Designing an antibody against a mycobacterial anti-sigma factor antagonist

The binder covers a patch of helix and neighbouring loops on an anti-sigma factor antagonist from Mycobacteriaceae, a surface that mixes charged and hydrophobic side chains. Nothing here is measured: every structure and effect on binding is computed.

Target: MNLILDLDATARSATLRIDGDLDFATTRELTATVTELLRDQPALRHLHLDFADLTFCDSVGLSGLLLVRRRTARVGIQLHLANRPGHLERILDVTGILEHLTSRPEVTTRRGPGQADEGTG

Starting antibody variable domains: VH: EVQLQQSGPELVRPGASMKISCKASGYTFTRHDMNWVKQSHGKNLEWIGLILPIVGKASYNQKFKGKATLTVDKSSSTAYMELLSLTSEDSAVYYCARDPDNMNDLDGGGYWGQGTTLTVSS VL: QAVVTQESALTTSPGETVTLTCRSSTGAITDGYYANWVQEKPDHLFTGLIGGTSNRNPGVPARFSGSLIGDKAALTITGAQTEDEAIYFCALGKGSKEVFGGGTKLTVL

The two are predicted to dock like this:
Amino acid sequence: MNLILDLDATARSATLRIDGDLDFATTRELTATVTELLRDQPALRHLHLDFADLTFCDSVGLSGLLLVRRRTARVGIQLHLANRPGHLERILDVTGILEHLTSRPEVTTRRGPGQADEGTG
Amino acid sequence: EVQLQQSGPELVRPGASMKISCKASGYTFTRHDMNWVKQSHGKNLEWIGLILPIVGKASYNQKFKGKATLTVDKSSSTAYMELLSLTSEDSAVYYCARDPDNMNDLDGGGYWGQGTTLTVSS
Amino acid sequence: QAVVTQESALTTSPGETVTLTCRSSTGAITDGYYANWVQEKPDHLFTGLIGGTSNRNPGVPARFSGSLIGDKAALTITGAQTEDEAIYFCALGKGSKEVFGGGTKLTVL
């Protein structure tokens, strides 16, 4: 699996292109890359996962996408799943998670820094 | 070299159940999805559903929920469709077909089994 | 539930370009939809031609191409041949669901 990062600071967005399989062997690389991206880019508002070159996704890959959704939602980042190939469309549909993965992060009442995470967990 | 070999023709009584097999070869079974299709009177095609062997989950056309059950056996690279409570309207030719599409797959997919004729006699 | 509509029959001649169309009753083919094209020849001989709207299967002649034209999916045969006489089905897919059209009988005279 190859991950290619493109940052657009003006749009407060990042695009992470996934080339190859997202499976039991490769999912940790994706989740680690996202974790570092969120640490290094605190102003980020949008994360686009670009699946144009995705070749396969297994159940471990799906669990990785759920983890990415959880981590981005905790910091108020909208996750986008772009250019989904047919296999990814089908597996997301039969498992029923597509709408959850792409839903808006929950908006909470106004909180000081550091308090927002405690209410949304 | 992709091949889908279906079980032979069946003659069954109304109210019975039957299971059609589809043995796959020439590709990695878990990397592709398996569709099932009904052809009535040699003309109309109806999509019954698909199963994703990698997760063992199926999606069905609403018309066939309760009529068809899709399963796989990964160790033998075989997909199955069980049809329940058969009536004369279930008499048709049934096909397994490997998914015809993957947006990243320039090969396109779309390999079909030879068909299994089911006759439900009164 | 969507109904998928195809021309019931078309006639062409060898060497001509013919376009078969496929549309959904729910309107234009939009995000997440794609079309597959399958050829049926006598004795239930099914050959997958096009997947993902435009991806030609290996071994399928280059004269077959798939595309979107306006609000429809299209199968174009550029330079039709007599062996192209067959029934052509489209299937429109979204997510894990697919719906077949009624098929187009192509006659090549």

H: marks the heavy chain and L: the light chain, while unprefixed residues belong to the target. Numbering runs sequentially along each chain. Each round builds on the running best, initially the starting design.

1. Evaluate H:V55A, H:D99E and L:S96G together: better binder, worse binder, or equivalent? Prediction: a much worse binder. In the starting design, H:Val55 rests against Ile91, H:Asp99 forms a salt bridge with Arg90, and L:Ser96 hydrogen-bonds to Asp93. The swaps trim a hydrophobic side chain, lengthen an acid and remove a hydroxyl. No reliable pose emerges, so the cause stays open, and the starting design remains the running best.

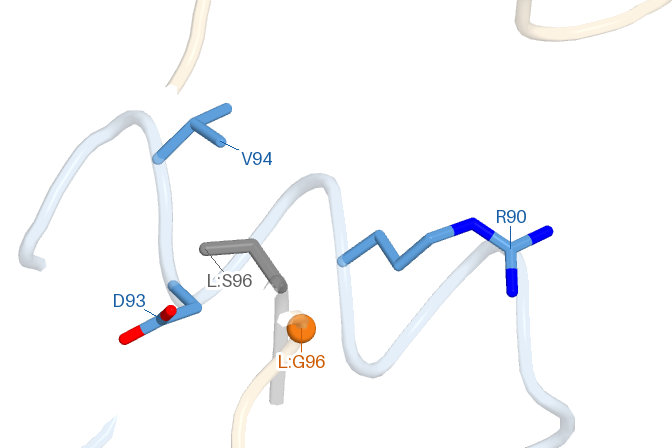
L:S96G overlaid on the earlier pose near Arg90, Asp93 and Val94, with the old side chain gray, the new one orange and target residues blue. These views use one predicted model apiece and draw its polar contacts as dashes; the text goes by what most predictions agree on, which may be fewer bonds.

2. Is H:T30M with H:M103F an upgrade over the running best for binding? Prediction: yes, it's an upgrade. H:Met30 only grazes Phe56, as the threonine did. H:Met103 had no lasting contact, whereas H:Phe103 settles against Leu54, Thr55 and Pro85. A rigid ring covering this largely nonpolar spot is a plausible explanation, though neither swap is tested alone. Both carry forward.

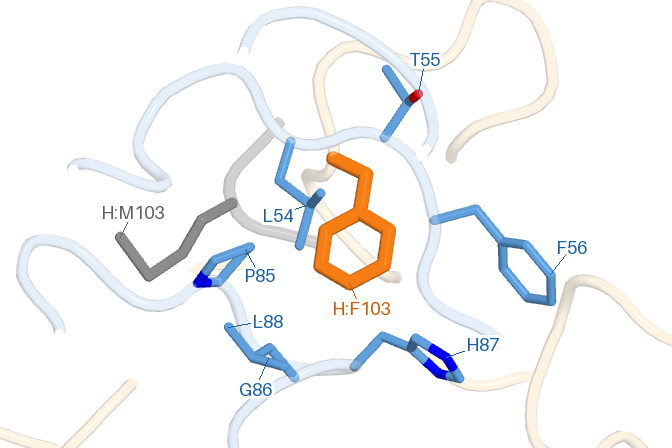
H:M103F near Leu54, Thr55, Phe56 and Pro85, with the old binder overlaid on the new pose.

3. Suppose H:L50S, H:D99N and H:N104S were present. Would this antibody become a poorer binder of the target? Prediction: yes, a far poorer one. H:Leu50 and H:Asp99 both meet Arg90, while H:Asn104 just brushes Ala52 and Thr55. The variant cannot be placed with confidence. Losing both hydrophobic bulk and a negative charge beside Arg90 may be responsible, and the swaps are dropped.

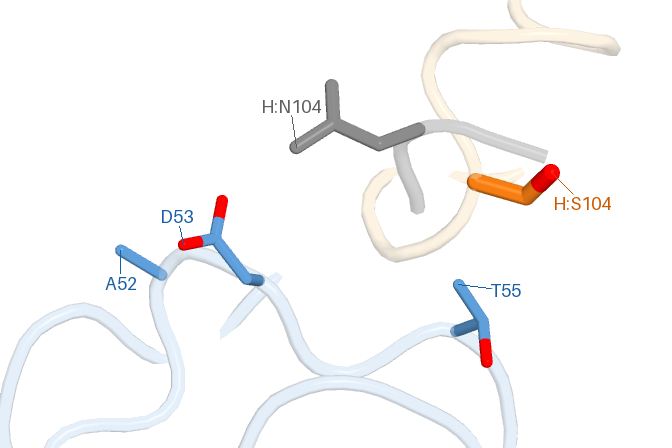
H:N104S overlaid on the earlier pose near Ala52, Asp53 and Thr55.

4. Does the variant with H:R31Y and H:F103H hold on to the target more tightly? Prediction: seemingly not; its grip loosens sharply. H:Arg31 pairs with Asp21 and leans on Phe56, but tyrosine cannot supply its charge. Histidine puts a smaller, more polar ring where H:Phe103 meets Leu54 and Pro85. Either swap could explain why no convincing pose appears, and neither is kept.

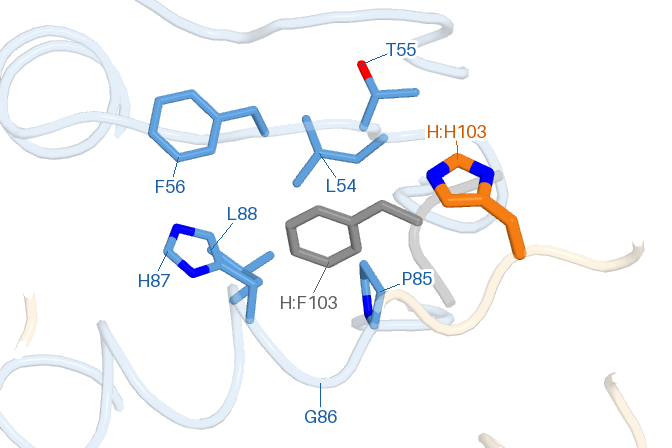
H:F103H overlaid on the earlier pose near Leu54, Thr55, Phe56 and Pro85.

5. What's H:L50Y likely to do to binding? Prediction: likely diminish it. The tyrosine still lies against Arg90, reaches Val94 and hydrogen-bonds to Asp93, while H:Asn35 and H:Ser59 gain hydrogen bonds to Arg90 and Asp93, respectively. However, H:Asp33 and H:Asp99 stop packing against Arg90, and H:Val55 leaves Ile91. The larger ring seems to disturb more than its new bonds repay, so leucine stays.

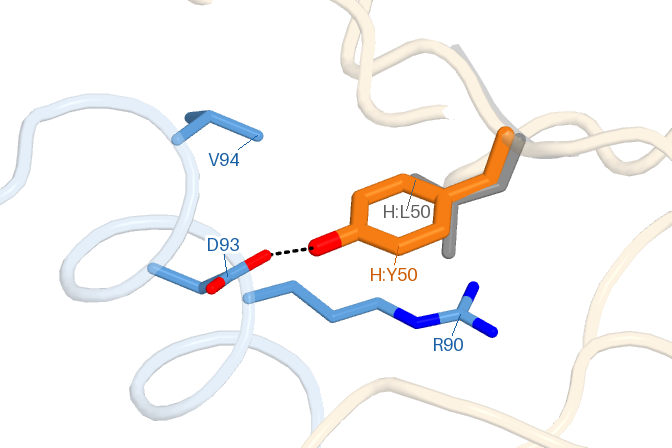
H:L50Y beside Arg90, Asp93 and Val94.

6. Is the variant with H:K57I, H:D101L and L:G95R a poorer binder than the running best? Prediction: no, it is a better binder. H:Ile57 keeps the lysine's contacts with Val94 and Thr95 using a wholly nonpolar side chain. H:Leu101 gives up a salt bridge to Arg90 and instead lies against Gly86 and Arg90. Where glycine hardly reached the target, L:Arg95 pairs with Glu89, touches Asp93 and makes a backbone hydrogen bond to Arg90.

Elsewhere, H:Ile54 gains Ile91 and H:Phe103 gains Cys57 and Leu88. H:Val55 loses Ile91, H:Asp99 stops packing on Arg90, and L:Ser96 loses its backbone bond to Asp93. The credit cannot be divided among the swaps, and all three carry forward.

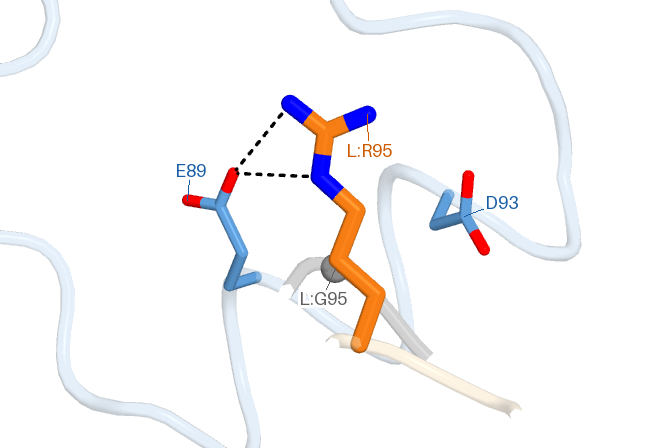
L:G95R beside Glu89 and Asp93.

7. Evaluate H:I54L with H:F103I: better binder, worse binder, or equivalent? Prediction: a far worse binder, with no dependable pose. H:Ile54 fits against Phe56, Asp58 and Ile91, and H:Phe103 now nestles among residues including Leu54, Phe56, Pro85, His87, Leu88 and Ile91. Both replacements are hydrophobic, which suggests that shape matters at one or both sites. The running best stands.

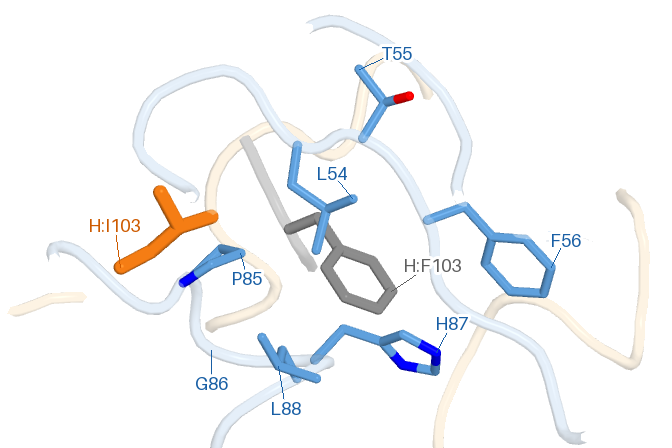
H:F103I near Leu54, Phe56, Pro85, His87 and Leu88.

8. Is H:L50D with H:N102R an upgrade over the running best for binding? Prediction: no, it's a steep downgrade. An aspartate might seem a natural partner for Arg90, but it removes the leucine surface that the arginine rests on. The other swap puts a long, positive side chain where H:Asn102 skims Gly86 and His87. With no trustworthy pose to separate these effects, both swaps are discarded.

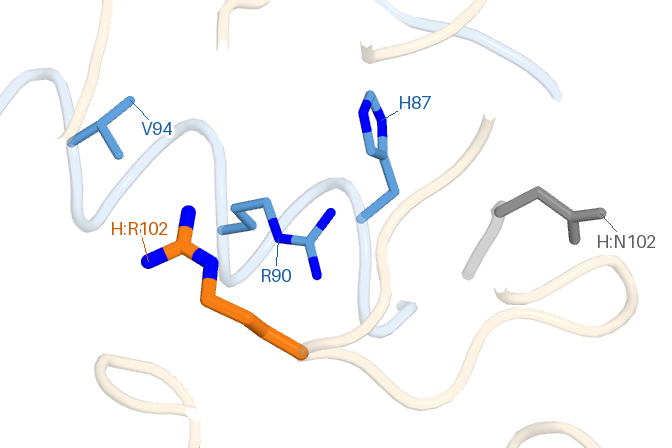
H:N102R overlaid on the earlier pose near His87, Arg90 and Val94.

9. Suppose H:L50A were present. Would the antibody bind the target more poorly? Prediction: yes, much more poorly. Shortening the leucine beside Arg90 is enough by itself to leave the pose undefined. Since the larger tyrosine also falls short, this position appears to need a medium-sized hydrophobic side chain, and H:Leu50 remains.

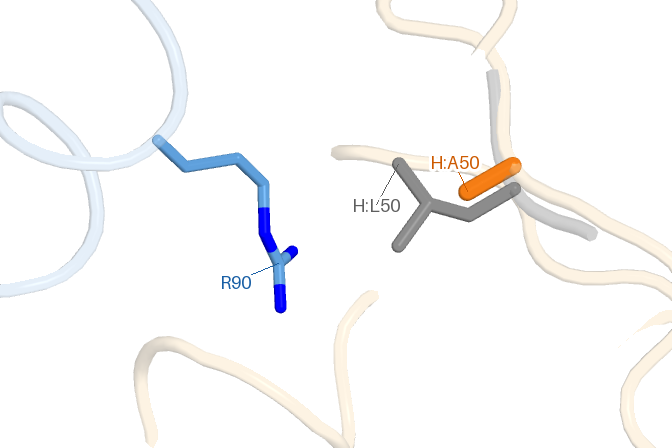
H:L50A overlaid on the earlier pose beside Arg90.

10. Does the H:N102T variant hold on to the target more tightly? Prediction: seemingly yes. The asparagine lightly touches Gly86 and His87, and the threonine only brushes His87, so the contacts do not explain the gain. A branched side chain might steady the loop between H:Leu101 and H:Phe103, but that is conjecture. H:Thr102 joins the running best.

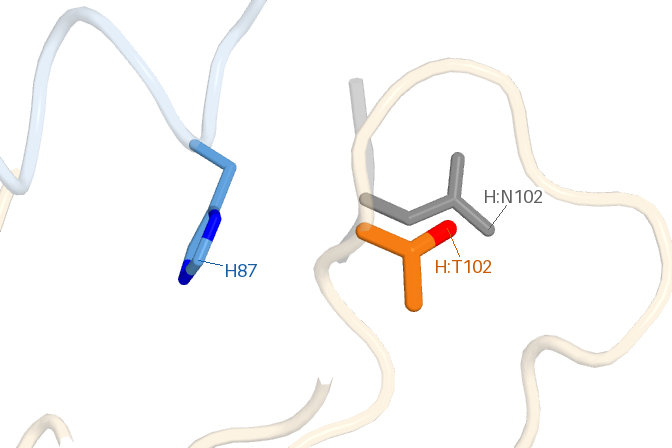
H:N102T beside His87.

11. What are H:D33E and H:I54L likely to do to binding? Prediction: likely diminish it greatly. H:Asp33 hydrogen-bonds to His87 and forms a salt bridge with Arg90, and glutamate would carry that charge farther out. Leucine moves the branch point of the side chain facing Phe56, Asp58 and Ile91. No firm pose results, and both swaps are dropped. H:I54L has now featured in two large losses, though never alone.

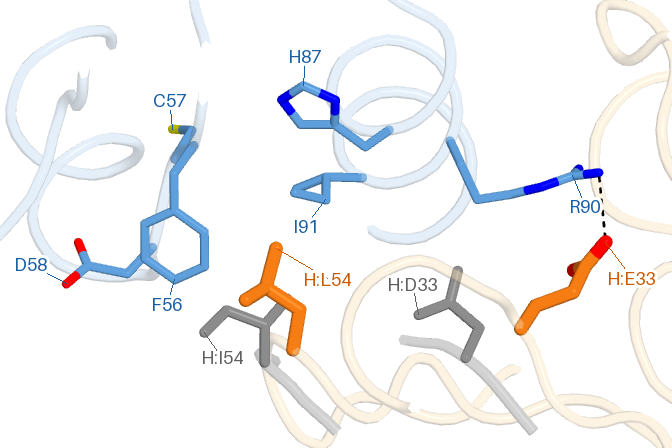
H:I54L and H:D33E near Phe56, Asp58, His87, Arg90 and Ile91.

12. Is the variant with H:R31L, H:I57Y and H:N104E a poorer binder than the running best? Prediction: yes, a far poorer binder. Leucine cannot reproduce the salt bridge from H:Arg31 to Asp21. Tyrosine adds bulk where H:Ile57 meets Val94 and Thr95, and glutamate adds charge where H:Asn104 grazes Leu54. The pose is too uncertain to single out a cause, and none is kept.

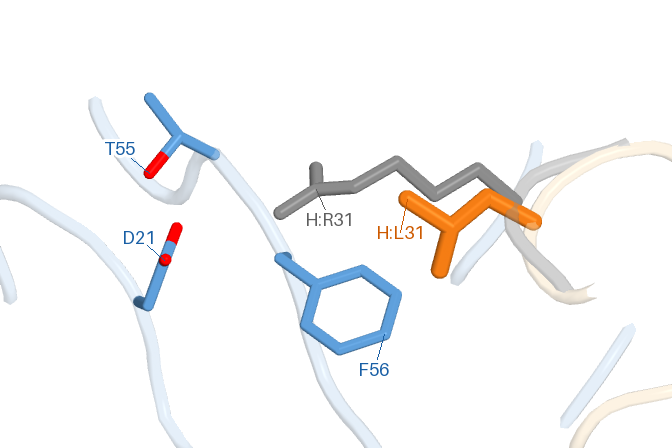
H:R31L overlaid on the earlier pose near Asp21, Thr55 and Phe56.

13. Evaluate H:I54K with H:D99Q: better binder, worse binder, or equivalent? Prediction: a much worse binder. Lysine could in principle pair with Asp58, but it brings a charge up against Phe56 and Ile91. Glutamine cannot maintain the salt bridge from H:Asp99 to Arg90. Either might account for the lack of a settled pose, and the running best is unchanged.

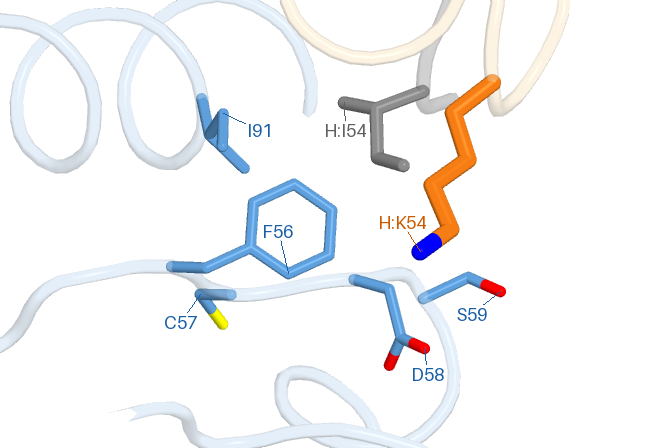
H:I54K overlaid on the earlier pose near Phe56, Asp58 and Ile91.

14. Is H:I54V with H:D105K an upgrade over the running best for binding? Prediction: yes, it's an upgrade. Valine keeps the contacts with Phe56, Asp58 and Ile91 and, unlike leucine or lysine, branches next to the backbone as isoleucine does. Neither H:Asp105 nor H:Lys105 touches the target consistently, while H:Phe103 trades Cys57 for Pro85. These small shifts do not reveal which swap helps, and both carry forward.

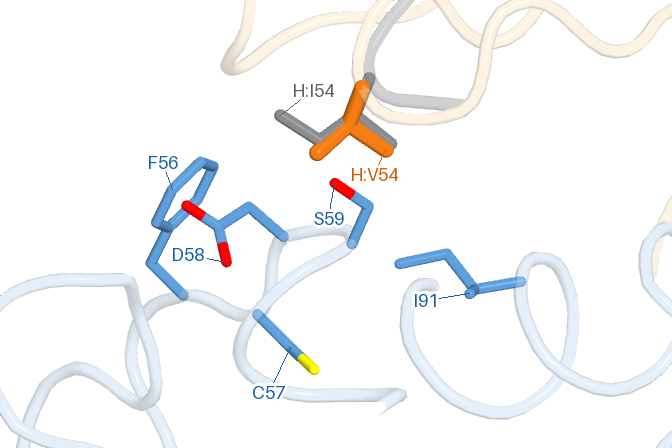
H:I54V near Phe56, Asp58 and Ile91.

15. Suppose H:D33L were present. Would this become a poorer binder of the target? Prediction: yes, a much poorer one. Leucine still touches His87 and Arg90 but offers neither the hydrogen bond nor the salt bridge. The pose moves, parting H:Leu52 from Arg90, H:Val54 from Ile91 and H:Leu101 from His87. The aspartate's polar bonds apparently help position the wider interface, so it stays.

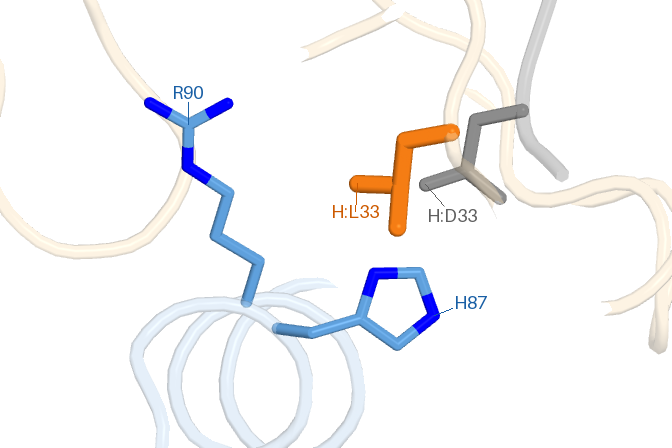
H:D33L beside His87 and Arg90.

16. Does the variant with H:M30L, H:L50Y and L:S96L hold on to the target more tightly? Prediction: seemingly not; its grip loosens. H:Leu30 grazes Phe56 as methionine did. H:Tyr50 leaves Arg90, hydrogen-bonding to Asp93 and the Val94 backbone, while L:Leu96 forfeits the serine's bond to Asp93. In the shifted pose, H:Asp33 packs against Arg90 and H:Phe103 against Glu89, but H:Leu101 loses Gly86, His87 and Arg90. As in round 5, new hydrogen bonds seem not to offset disturbed packing, and the swaps are dropped.

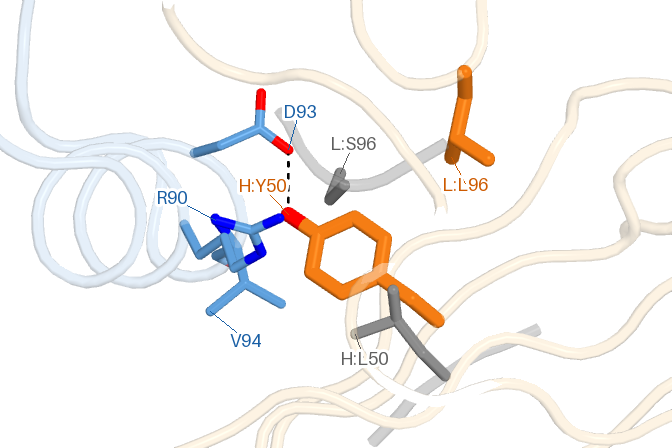
H:L50Y and L:S96L near Arg90, Asp93 and Val94.

The overall best is the round 14 design, carrying H:T30M, H:I54V, H:K57I, H:D101L, H:N102T, H:M103F, H:D105K and L:G95R. It has a confidently modelled interface and is predicted to bind far better than the start.

Final design: VH: EVQLQQSGPELVRPGASMKISCKASGYTFMRHDMNWVKQSHGKNLEWIGLILPVVGIASYNQKFKGKATLTVDKSSSTAYMELLSLTSEDSAVYYCARDPLTFNKLDGGGYWGQGTTLTVSS VL: QAVVTQESALTTSPGETVTLTCRSSTGAITDGYYANWVQEKPDHLFTGLIGGTSNRNPGVPARFSGSLIGDKAALTITGAQTEDEAIYFCALGKRSKEVFGGGTKLTVL

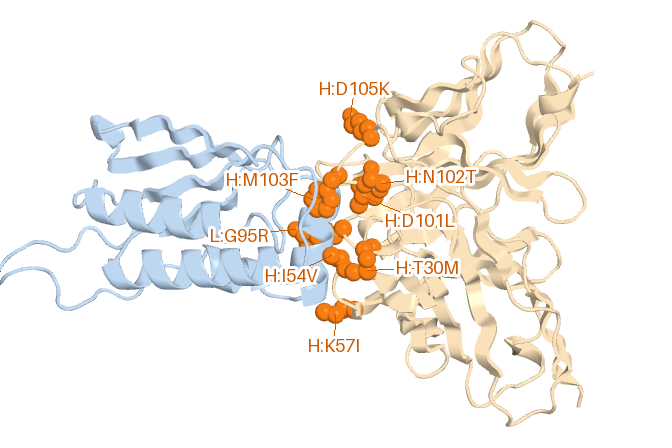
The final complex, with the target pale blue, the binder pale orange and side chains that differ from the start as orange spheres.

The predictions favor a binder that surrounds Arg90 with both charge and nonpolar surface. H:Asp33, H:Asp99 and L:Glu98 supply salt bridges, L:Tyr34 adds a hydrogen bond, and leucines at H:50, H:52 and H:101 provide packing. They also favor phenylalanine at H:103 among Leu54, Phe56, Pro85 and Leu88, with compact branched side chains at H:54, facing Phe56 and Ile91, and H:57, facing Val94. Around these, H:Arg31 pairs with Asp21, L:Arg95 pairs with Glu89 and L:Ser96 bonds to Asp93, while threonine is preferred to asparagine at H:102.

The clearest things to avoid, each computed from a lone swap, are alanine or tyrosine at H:50 and leucine in place of H:Asp33. Replacing H:Arg31, H:Asp99 or H:Phe103, or putting leucine or lysine at H:54, also looks unfavorable, though that evidence comes only from combined swaps.